Student: I'd like to learn what makes a binder suit this target, Nucleotide pyrophosphohydrolase from Marinobacter sp. Here is the stretch of it being used. Target sequence: MLESNINEAADSCHGAALSAGWWHDLETGERIDRNVGEMLCLIHSEISEAMEGHRKNLPDDKLPHRPMIEVELADALIRILDVSKGLNLDIGGAVAEKMAFNMTRPDHKPENRKKANGKKY
The binder is an 83-residue minibinder. Starting design: MSSKELIRVFNIAYSKIAKGEATQEEIMSELNRVKKLLKSEQDEDNLLIFMHLARNYYATREPEALKTIENFIKRLEKWERRR

The two are predicted to dock like this:
């Protein structure tokens, strides 16, 4: 359920991006290789906007019934799901597996896992 | 499944959508089944595009959204003839 729900969301987000022409050459119709670093940077830009919206307690400009942080986090999620499907990644499977792994974390080694994850900062 | 067979699936689905003969759930269920039969990344991309355009029509019921589906199929037919 969780895995398939996420992968269905990824298909939907990717279908929208495909429809907008982001993954194909407009003249030939052929799939293009996109710059992965650029796509990841654009995800970061949405997170930065979410932080700014939260800090200023702003509503969203386009969806003013929602707080800006909510919409910017949704934009980031849309980009993550689009990129995941565009790179043929099993994001739903990865989420389900990682959540299960986190639940089985041994009591004896929580600091070792925290230390490993801390290196990412 | 060949690219020509996929275009035929799209035309059949479009006809059902335009005539009001299928629900969104029925259309998406059939297209998800077809997804498993595709052999190329480009055909899978085209299926995901069709599914997105169909979802947009069912969400809005706008004649322009229905025309967009028709135009997409026509572009695929033109592309296929060039091969």
């Amino acid at each position: 359920m969780l895995e398939s729900n996420i992968n269905e969301a990824a298909d939907s987000c990717h279908g929208a991006a495909l429809s907008a022409g982001w993954w194909h050459d407009l003249e030939t119709g052929e799939r293009i290789d996109r710059n992965v670093g650029e796509m990841l940077c654009l995800i970061h830009s949405e997170i930065s906007e979410a932080m700014e919206g939260h800090r200023k307690n702003l509503p969203d400009d386009k969806l003013p019934h929602r707080p800006m942080i909510e919409v910017e986090l949704a934009d980031a999620l849309i980009r993550i799901l689009d990129v995941s499907k565009g790179l043929n990644l099993d994001i739903g499977g990865a989420v389900a597996e990682k959540m299960a792994f986190n639940m089985t974390r041994p009591d004896h080694k929580p600091e070792n896992r925290k230390k490993a994850n801390g290196k990412k900062y | 499944m060949s690219s020509k067979e996929l275009i035929r699936v799209f035309n059949i689905a479009y006809s059902k959508i335009a005539k009001g003969e299928a629900t969104q759930e029925e259309i998406m269920s059939e297209l998800n089944r077809v997804k498993k039969l595709l052999k190329s990344e480009q055909d899978e991309d085209n299926l995901l595009i069709f599914m997105h355009l169909a979802r947009n029509y069912y969400a809005t019921r706008e004649p322009e959204a229905l025309k967009t589906i028709e135009n997409f199929i026509k572009r695929l037919e033109k592309w296929e003839r060039r091969r």
How does it sit?

Tutor: Mostly through its helix 3, with help from K35 on helix 2. On the binder, L48 and I49 rest against the target's L18, with L48 also meeting D11 and K85, and I49 meeting S19. Around them is a ring of charge: binder K35 pairs with target D11, E41 and D45 with R31, and E44 with K85. D45 also hydrogen-bonds to H24. Further along, H52 lies on G15 and A16, and R55 hydrogen-bonds to S12. Bear in mind that the structures and every verdict on binding here come from computation, not from experiment.

Student: First step: D45->S + L48->F, both on helix 3. Do these swaps tend to improve or spoil binding?

Tutor: They tend to spoil it, and by a large margin, according to the prediction. The parent sequence stays as it was. D45 was bonded to target H24 and R31, while L48 lay on D11, L18 and K85. The model can't place the variant reliably, so its new contacts can't be read. Serine has no charge to offer R31, which may be part of the trouble, but the two swaps can't be separated.

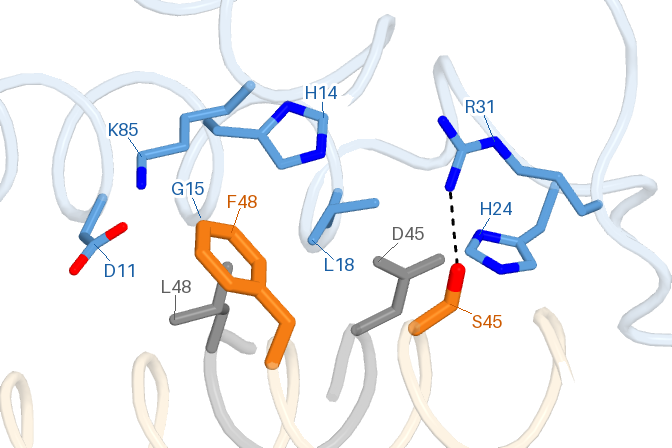
D45->S and L48->F near target D11, L18, H24, R31 and K85, with old side chains in gray, new ones in orange and target residues in blue. Dashes in these pictures mark polar contacts in a single prediction; the text counts only contacts that most of the models share.

Student: Next, N32->R on helix 2. Does it undermine what the parent sequence already does well?

Tutor: No, it builds on it: binding is predicted to be better, and R32 joins the parent sequence. N32 had no steady contact with the target. R32 just grazes target E8, and a positive side chain near a negative one is a plausible reason for the gain. The swap is alone here, so the credit is its own, though the contact is slight.

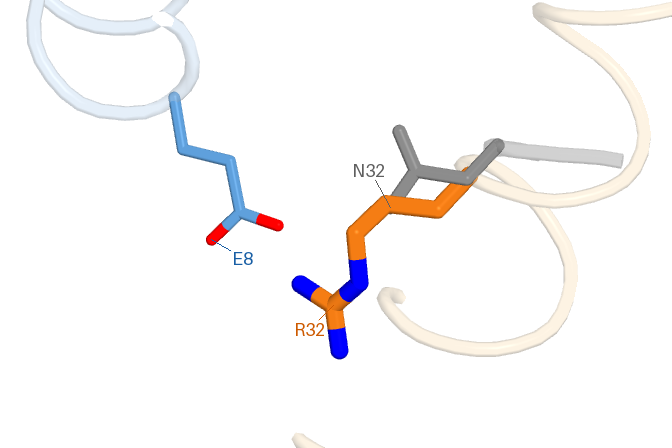
N32->R beside target E8.

Student: Then F10->L on helix 1 with E41->Q on helix 3. Does the variant still hold on as well as before?

Tutor: Yes, and even better, by the model's estimate; both swaps are carried forward. Residue 10 has no steady contact with the target before or after. E41 was paired with target R31. Q41 gives up that charge pairing but still lies against R31, and it gains a hydrogen bond to N88. An uncharged, polar side chain can evidently be accommodated here, but the pair was tested together, so neither swap can claim the improvement.

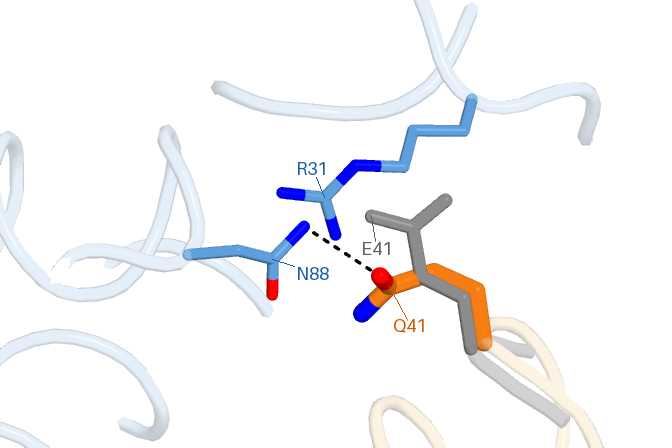
E41->Q beside target R31 and N88.

Student: Give me a call on R32->Q + D45->N + L53->V: keep, cut or indifferent?

Tutor: Cut; binding is predicted to be far worse, and the parent sequence stands. R32 had settled into a salt bridge with target E8, and Q32 touches E8 without one. N45 keeps L18 but loses both H24 and the salt bridge to R31. V53 drops a faint touch on S19. Q41 and R55 lose their contacts as well. Loss of charge at 32 and 45 likely matters, though the shares can't be divided.

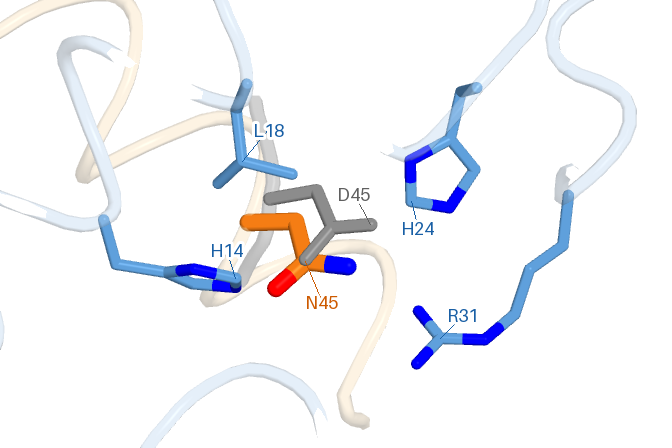
D45->N among target H14, L18, H24 and R31.

Student: Would R32->H + K35->W + R55->L compromise the binder's hold?

Tutor: Yes, very likely, with a large predicted loss, so none of them is kept. Before the swaps, R32 paired with target E8, K35 paired with D11, and R55 lay against S12. The model offers no trustworthy placement for the new side chains. Tryptophan and leucine carry no charge, so the pairing at D11 can't survive in its old form. That is a reasonable suspect, not a proven one.

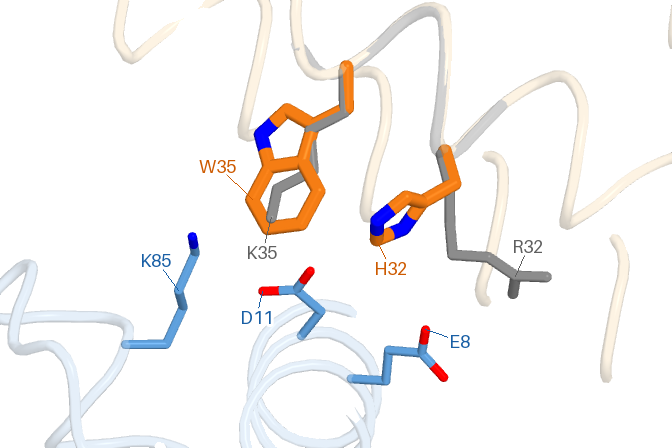
K35->W and R32->H near target E8, D11 and K85, laid onto the earlier design's pose.

Student: And E44->Q + D45->H, neighbours on helix 3: improve or spoil?

Tutor: They tend to spoil it, again heavily in the prediction, and the parent sequence is unchanged. E44 paired with target K85, despite sitting close to the like-charged D11. D45 held H24 and R31 and lay against L18. Both swaps remove a negative charge facing a positive target residue, which probably hurts. With no dependable pose, the contacts can't say which loss weighs more.

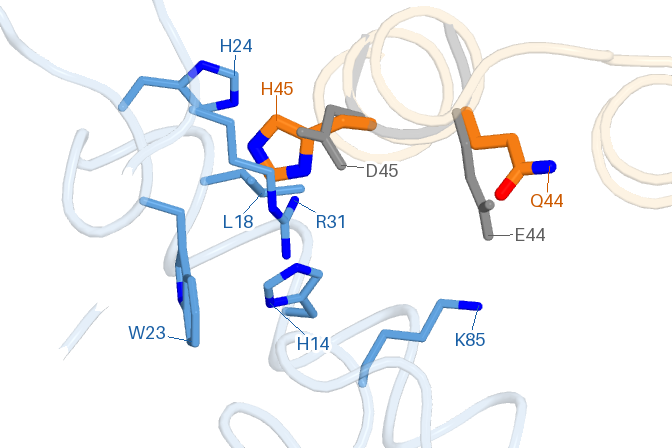
D45->H and E44->Q near target L18, H24, R31 and K85, laid onto the earlier design's pose.

Student: Does E44->Q + L48->Q + H52->M undermine the parent sequence?

Tutor: Yes, it undermines it badly, as modelled, and all three are dropped. E44 was paired with target K85, L48 lay on D11 and L18, and H52 lay on G15, A16 and S19. Where the new side chains would go is uncertain. One likely cost is placing polar glutamine where greasy leucine met L18, but three changes at once leave the blame shared.

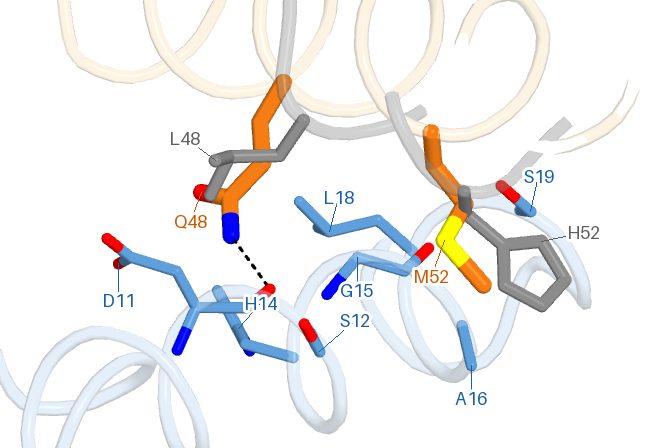
L48->Q and H52->M near target D11, G15, A16, L18 and S19.

Student: Does K35->H + D45->S + R55->S still hold on as well?

Tutor: No, it holds on much less well, the model predicts, and the parent sequence remains. K35 was paired with target D11, D45 with R31, and R55 rested on S12. Serine at 45 can't form a salt bridge, a probable weakness. The variant's pose is too unsure to show what replaces these contacts.

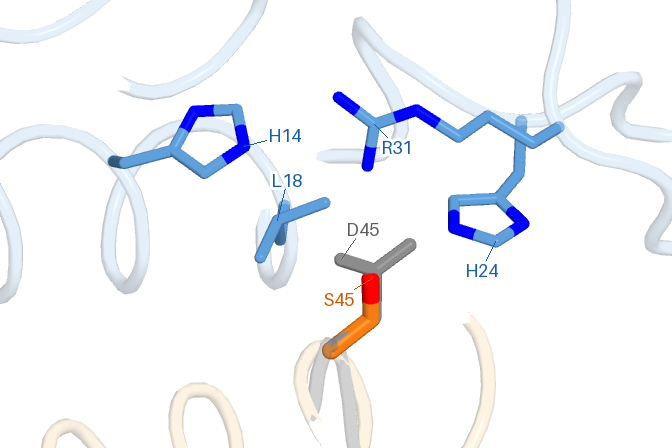
D45->S near target H14, L18, H24 and R31, laid onto the earlier design's pose.

Student: Keep, cut or indifferent on R32->K + Q42->N + R55->Y?

Tutor: Cut; binding is predicted to be worse, though not drastically so. The parent sequence is kept. K32 preserves both the packing and the salt bridge with target E8, as expected when one positive side chain replaces another. N42 loses a faint touch on H24 and G29, and Y55 no longer reaches S12. Those losses may explain the drop, but the contacts don't settle it.

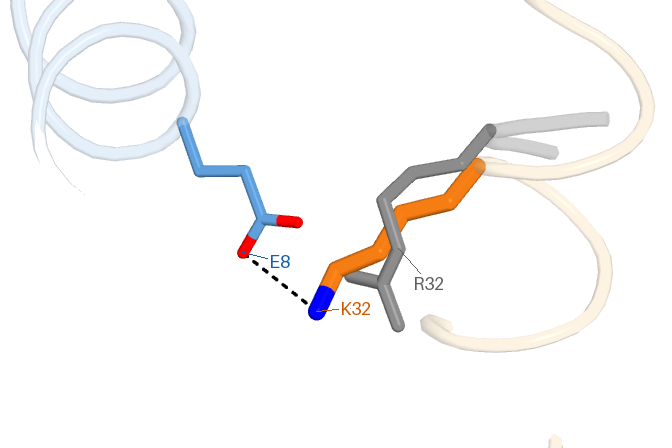
R32->K beside target E8.

Student: Would R32->F + H52->Y compromise the hold?

Tutor: Yes, and severely, in the model's view; neither is adopted. F32 still lies on target E8, but an uncharged ring can't keep the salt bridge. Y52 rests on the same G15, A16 and S19 as H52 did, so its contacts show no obvious fault. R55 also loses S12. The missing charge at 32 is a candidate cause, yet the size of the fall isn't fully explained.

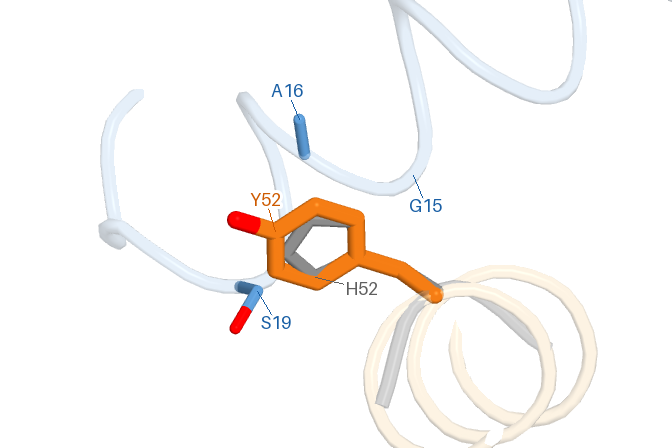
H52->Y over target G15, A16 and S19.

Student: Now N11->K + I49->L + N56->K, spread over helices 1 and 3. Improve or spoil?

Tutor: They tend to improve it, the prediction says, and all three enter the parent sequence. Positions 11 and 56 have no steady contact with the target before or after. L49 lies on the same L18 and S19 as I49 did. Elsewhere, Q41 now hydrogen-bonds to the backbone of K85 and G86, and D45 adds H14, while R32 lets go of E8 and Q41 no longer packs on R31. The new hydrogen bonds may outweigh those losses, but this step doesn't show which swap is responsible.

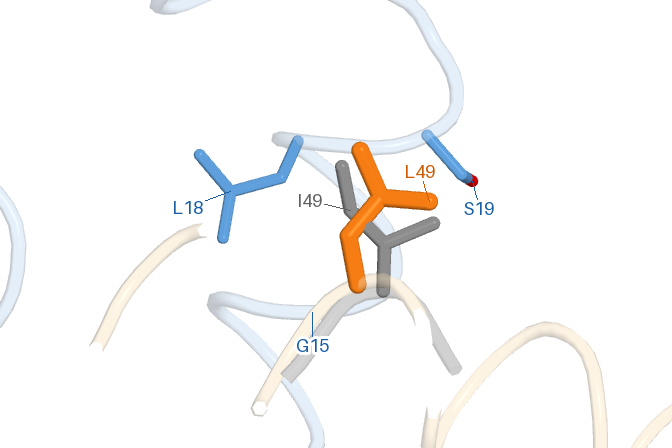
I49->L beside target G15, L18 and S19.

Student: Does L48->V + L49->F undermine that?

Tutor: Yes, it undermines it, with a large predicted loss, and the parent sequence holds. This is despite some gains: V48 touches target L18 as well as D11, F49 adds L26, and R32 regains its salt bridge with E8. Against that, E44 loses K85, and Q41 loses its bond to the backbone of G86. Perhaps the changed side-chain sizes disturb those polar contacts; more greasy contact doesn't rescue the design.

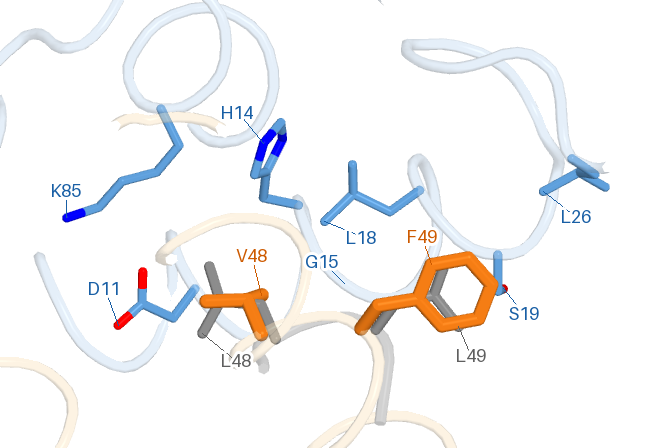
L48->V and L49->F near target D11, L18, S19, L26 and K85.

Student: What about L49->I alone, restoring the original residue? Does it hold on as well?

Tutor: No, it holds on less well by the prediction, so L49 stays. Isoleucine meets the same target L18 and S19, and R32 even recovers E8 while Q41 recovers its packing on R31. But Q41's bonds to the backbone of K85 and G86 vanish, as does D45's bond to H14. This isolates position 49: leucine is favored over isoleucine here, possibly because its shape allows those bonds nearby.

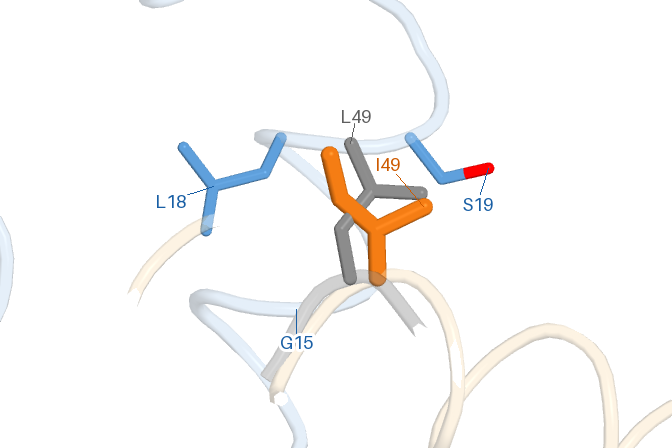
L49->I beside target G15, L18 and S19.

Student: Your call on Q41->D + L48->M + W79->F?

Tutor: Cut; binding is expected to be far worse, and the parent sequence is unchanged. Q41 was bonded to the backbone of target K85 and G86, and L48 lay on D11. On helix 4, W79 packed on E27, T28 and G29 and bonded to the backbone of E27. Phenylalanine lacks tryptophan's ring nitrogen, so it can't make that hydrogen bond with its side chain. That may contribute, but the new pose is unreliable and the three swaps are entangled.

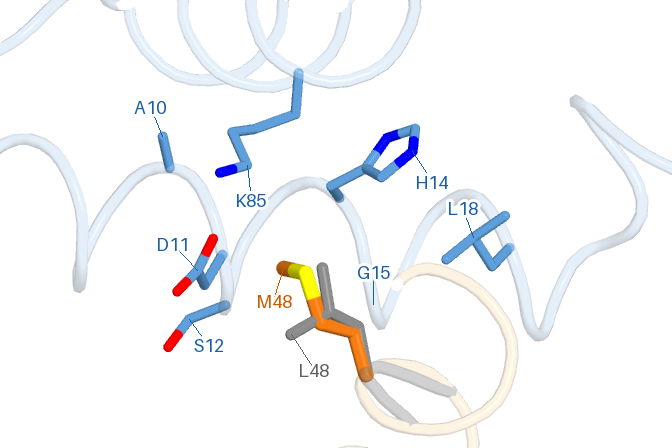
L48->M near target D11, L18 and K85, laid onto the earlier design's pose.

Student: Would D45->N + R55->N compromise the hold?

Tutor: Yes, strongly, as computed, and both are left out. D45 was bonded to target H14 and H24 and paired with R31; R55 only skimmed S12. Asparagine is close to aspartate in size but has no charge, so losing the R31 pairing is the likelier problem. No firm pose is available to confirm it.

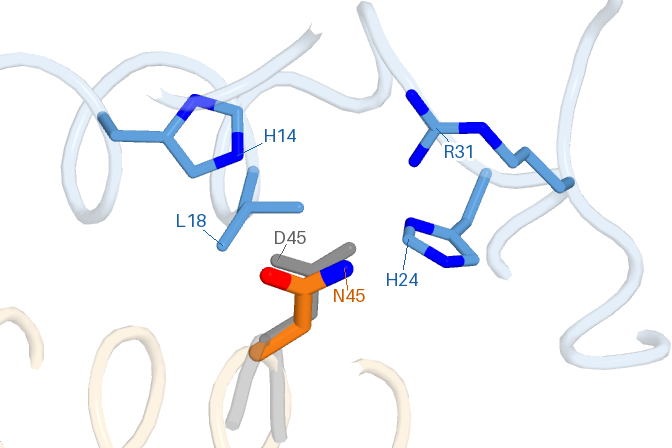
D45->N among target H14, L18, H24 and R31.

Student: And Q41->S + H52->D, both on helix 3: improve or spoil?

Tutor: They tend to spoil it, with another large predicted drop, so the parent sequence keeps Q41 and H52. Q41 held the backbone of target K85 and G86. H52 lay on G15, A16 and S19 and hydrogen-bonded to S19. Serine is much shorter than glutamine and may not reach as far, but the model gives no clear replacement contacts, and the two effects can't be told apart.

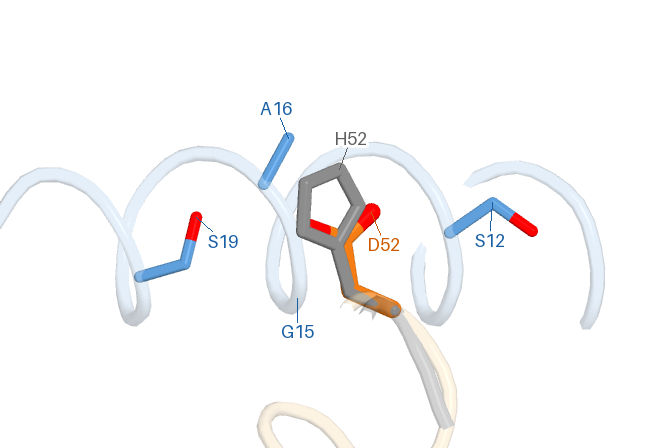
H52->D near target S12, G15, A16 and S19, laid onto the earlier design's pose.

Student: So which design is the overall best?

Tutor: The parent sequence as it now stands, carrying N32->R, F10->L, E41->Q, N11->K, I49->L and N56->K. It is predicted to bind far better than the start. Final design: MSSKELIRVLKIAYSKIAKGEATQEEIMSELRRVKKLLKSQQDEDNLLLFMHLARKYYATREPEALKTIENFIKRLEKWERRR

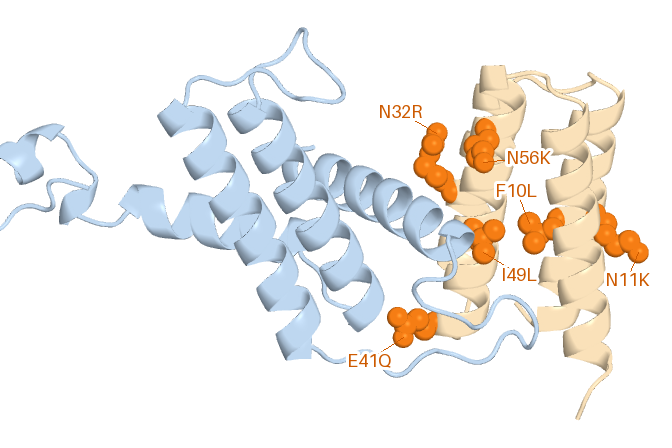
The whole final complex, with the target in pale blue, the binder in pale orange and the side chains that differ from the start as orange spheres.

Student: What, then, does this target want from a binder?

Tutor: The predictions favor a greasy centre framed by well-matched charges. At 49, leucine is the best supported choice: isoleucine is worse on its own, and phenylalanine fared badly alongside another swap. At 48, keep leucine; phenylalanine, glutamine, valine and methionine all came with large losses, though always in company.

Keep aspartate at 45, facing target R31, H24 and H14. Serine, asparagine and histidine each appeared only in much weaker combinations. Keep glutamate at 44 for K85 and lysine at 35 for D11, with the same caution about combined swaps. At 41, glutamine can reach the backbone of K85 and G86, while aspartate and serine appeared only in losing sets.

Arginine at 32 helped when added alone, yet its E8 contact is absent from the final interface, so don't treat that salt bridge as essential. Histidine at 52 and tryptophan at 79 look worth keeping, on less certain evidence. Above all, avoid stripping the charge from 35, 44 and 45, which face D11, K85 and R31, and don't count on a bulkier greasy side chain to strengthen the predicted binding.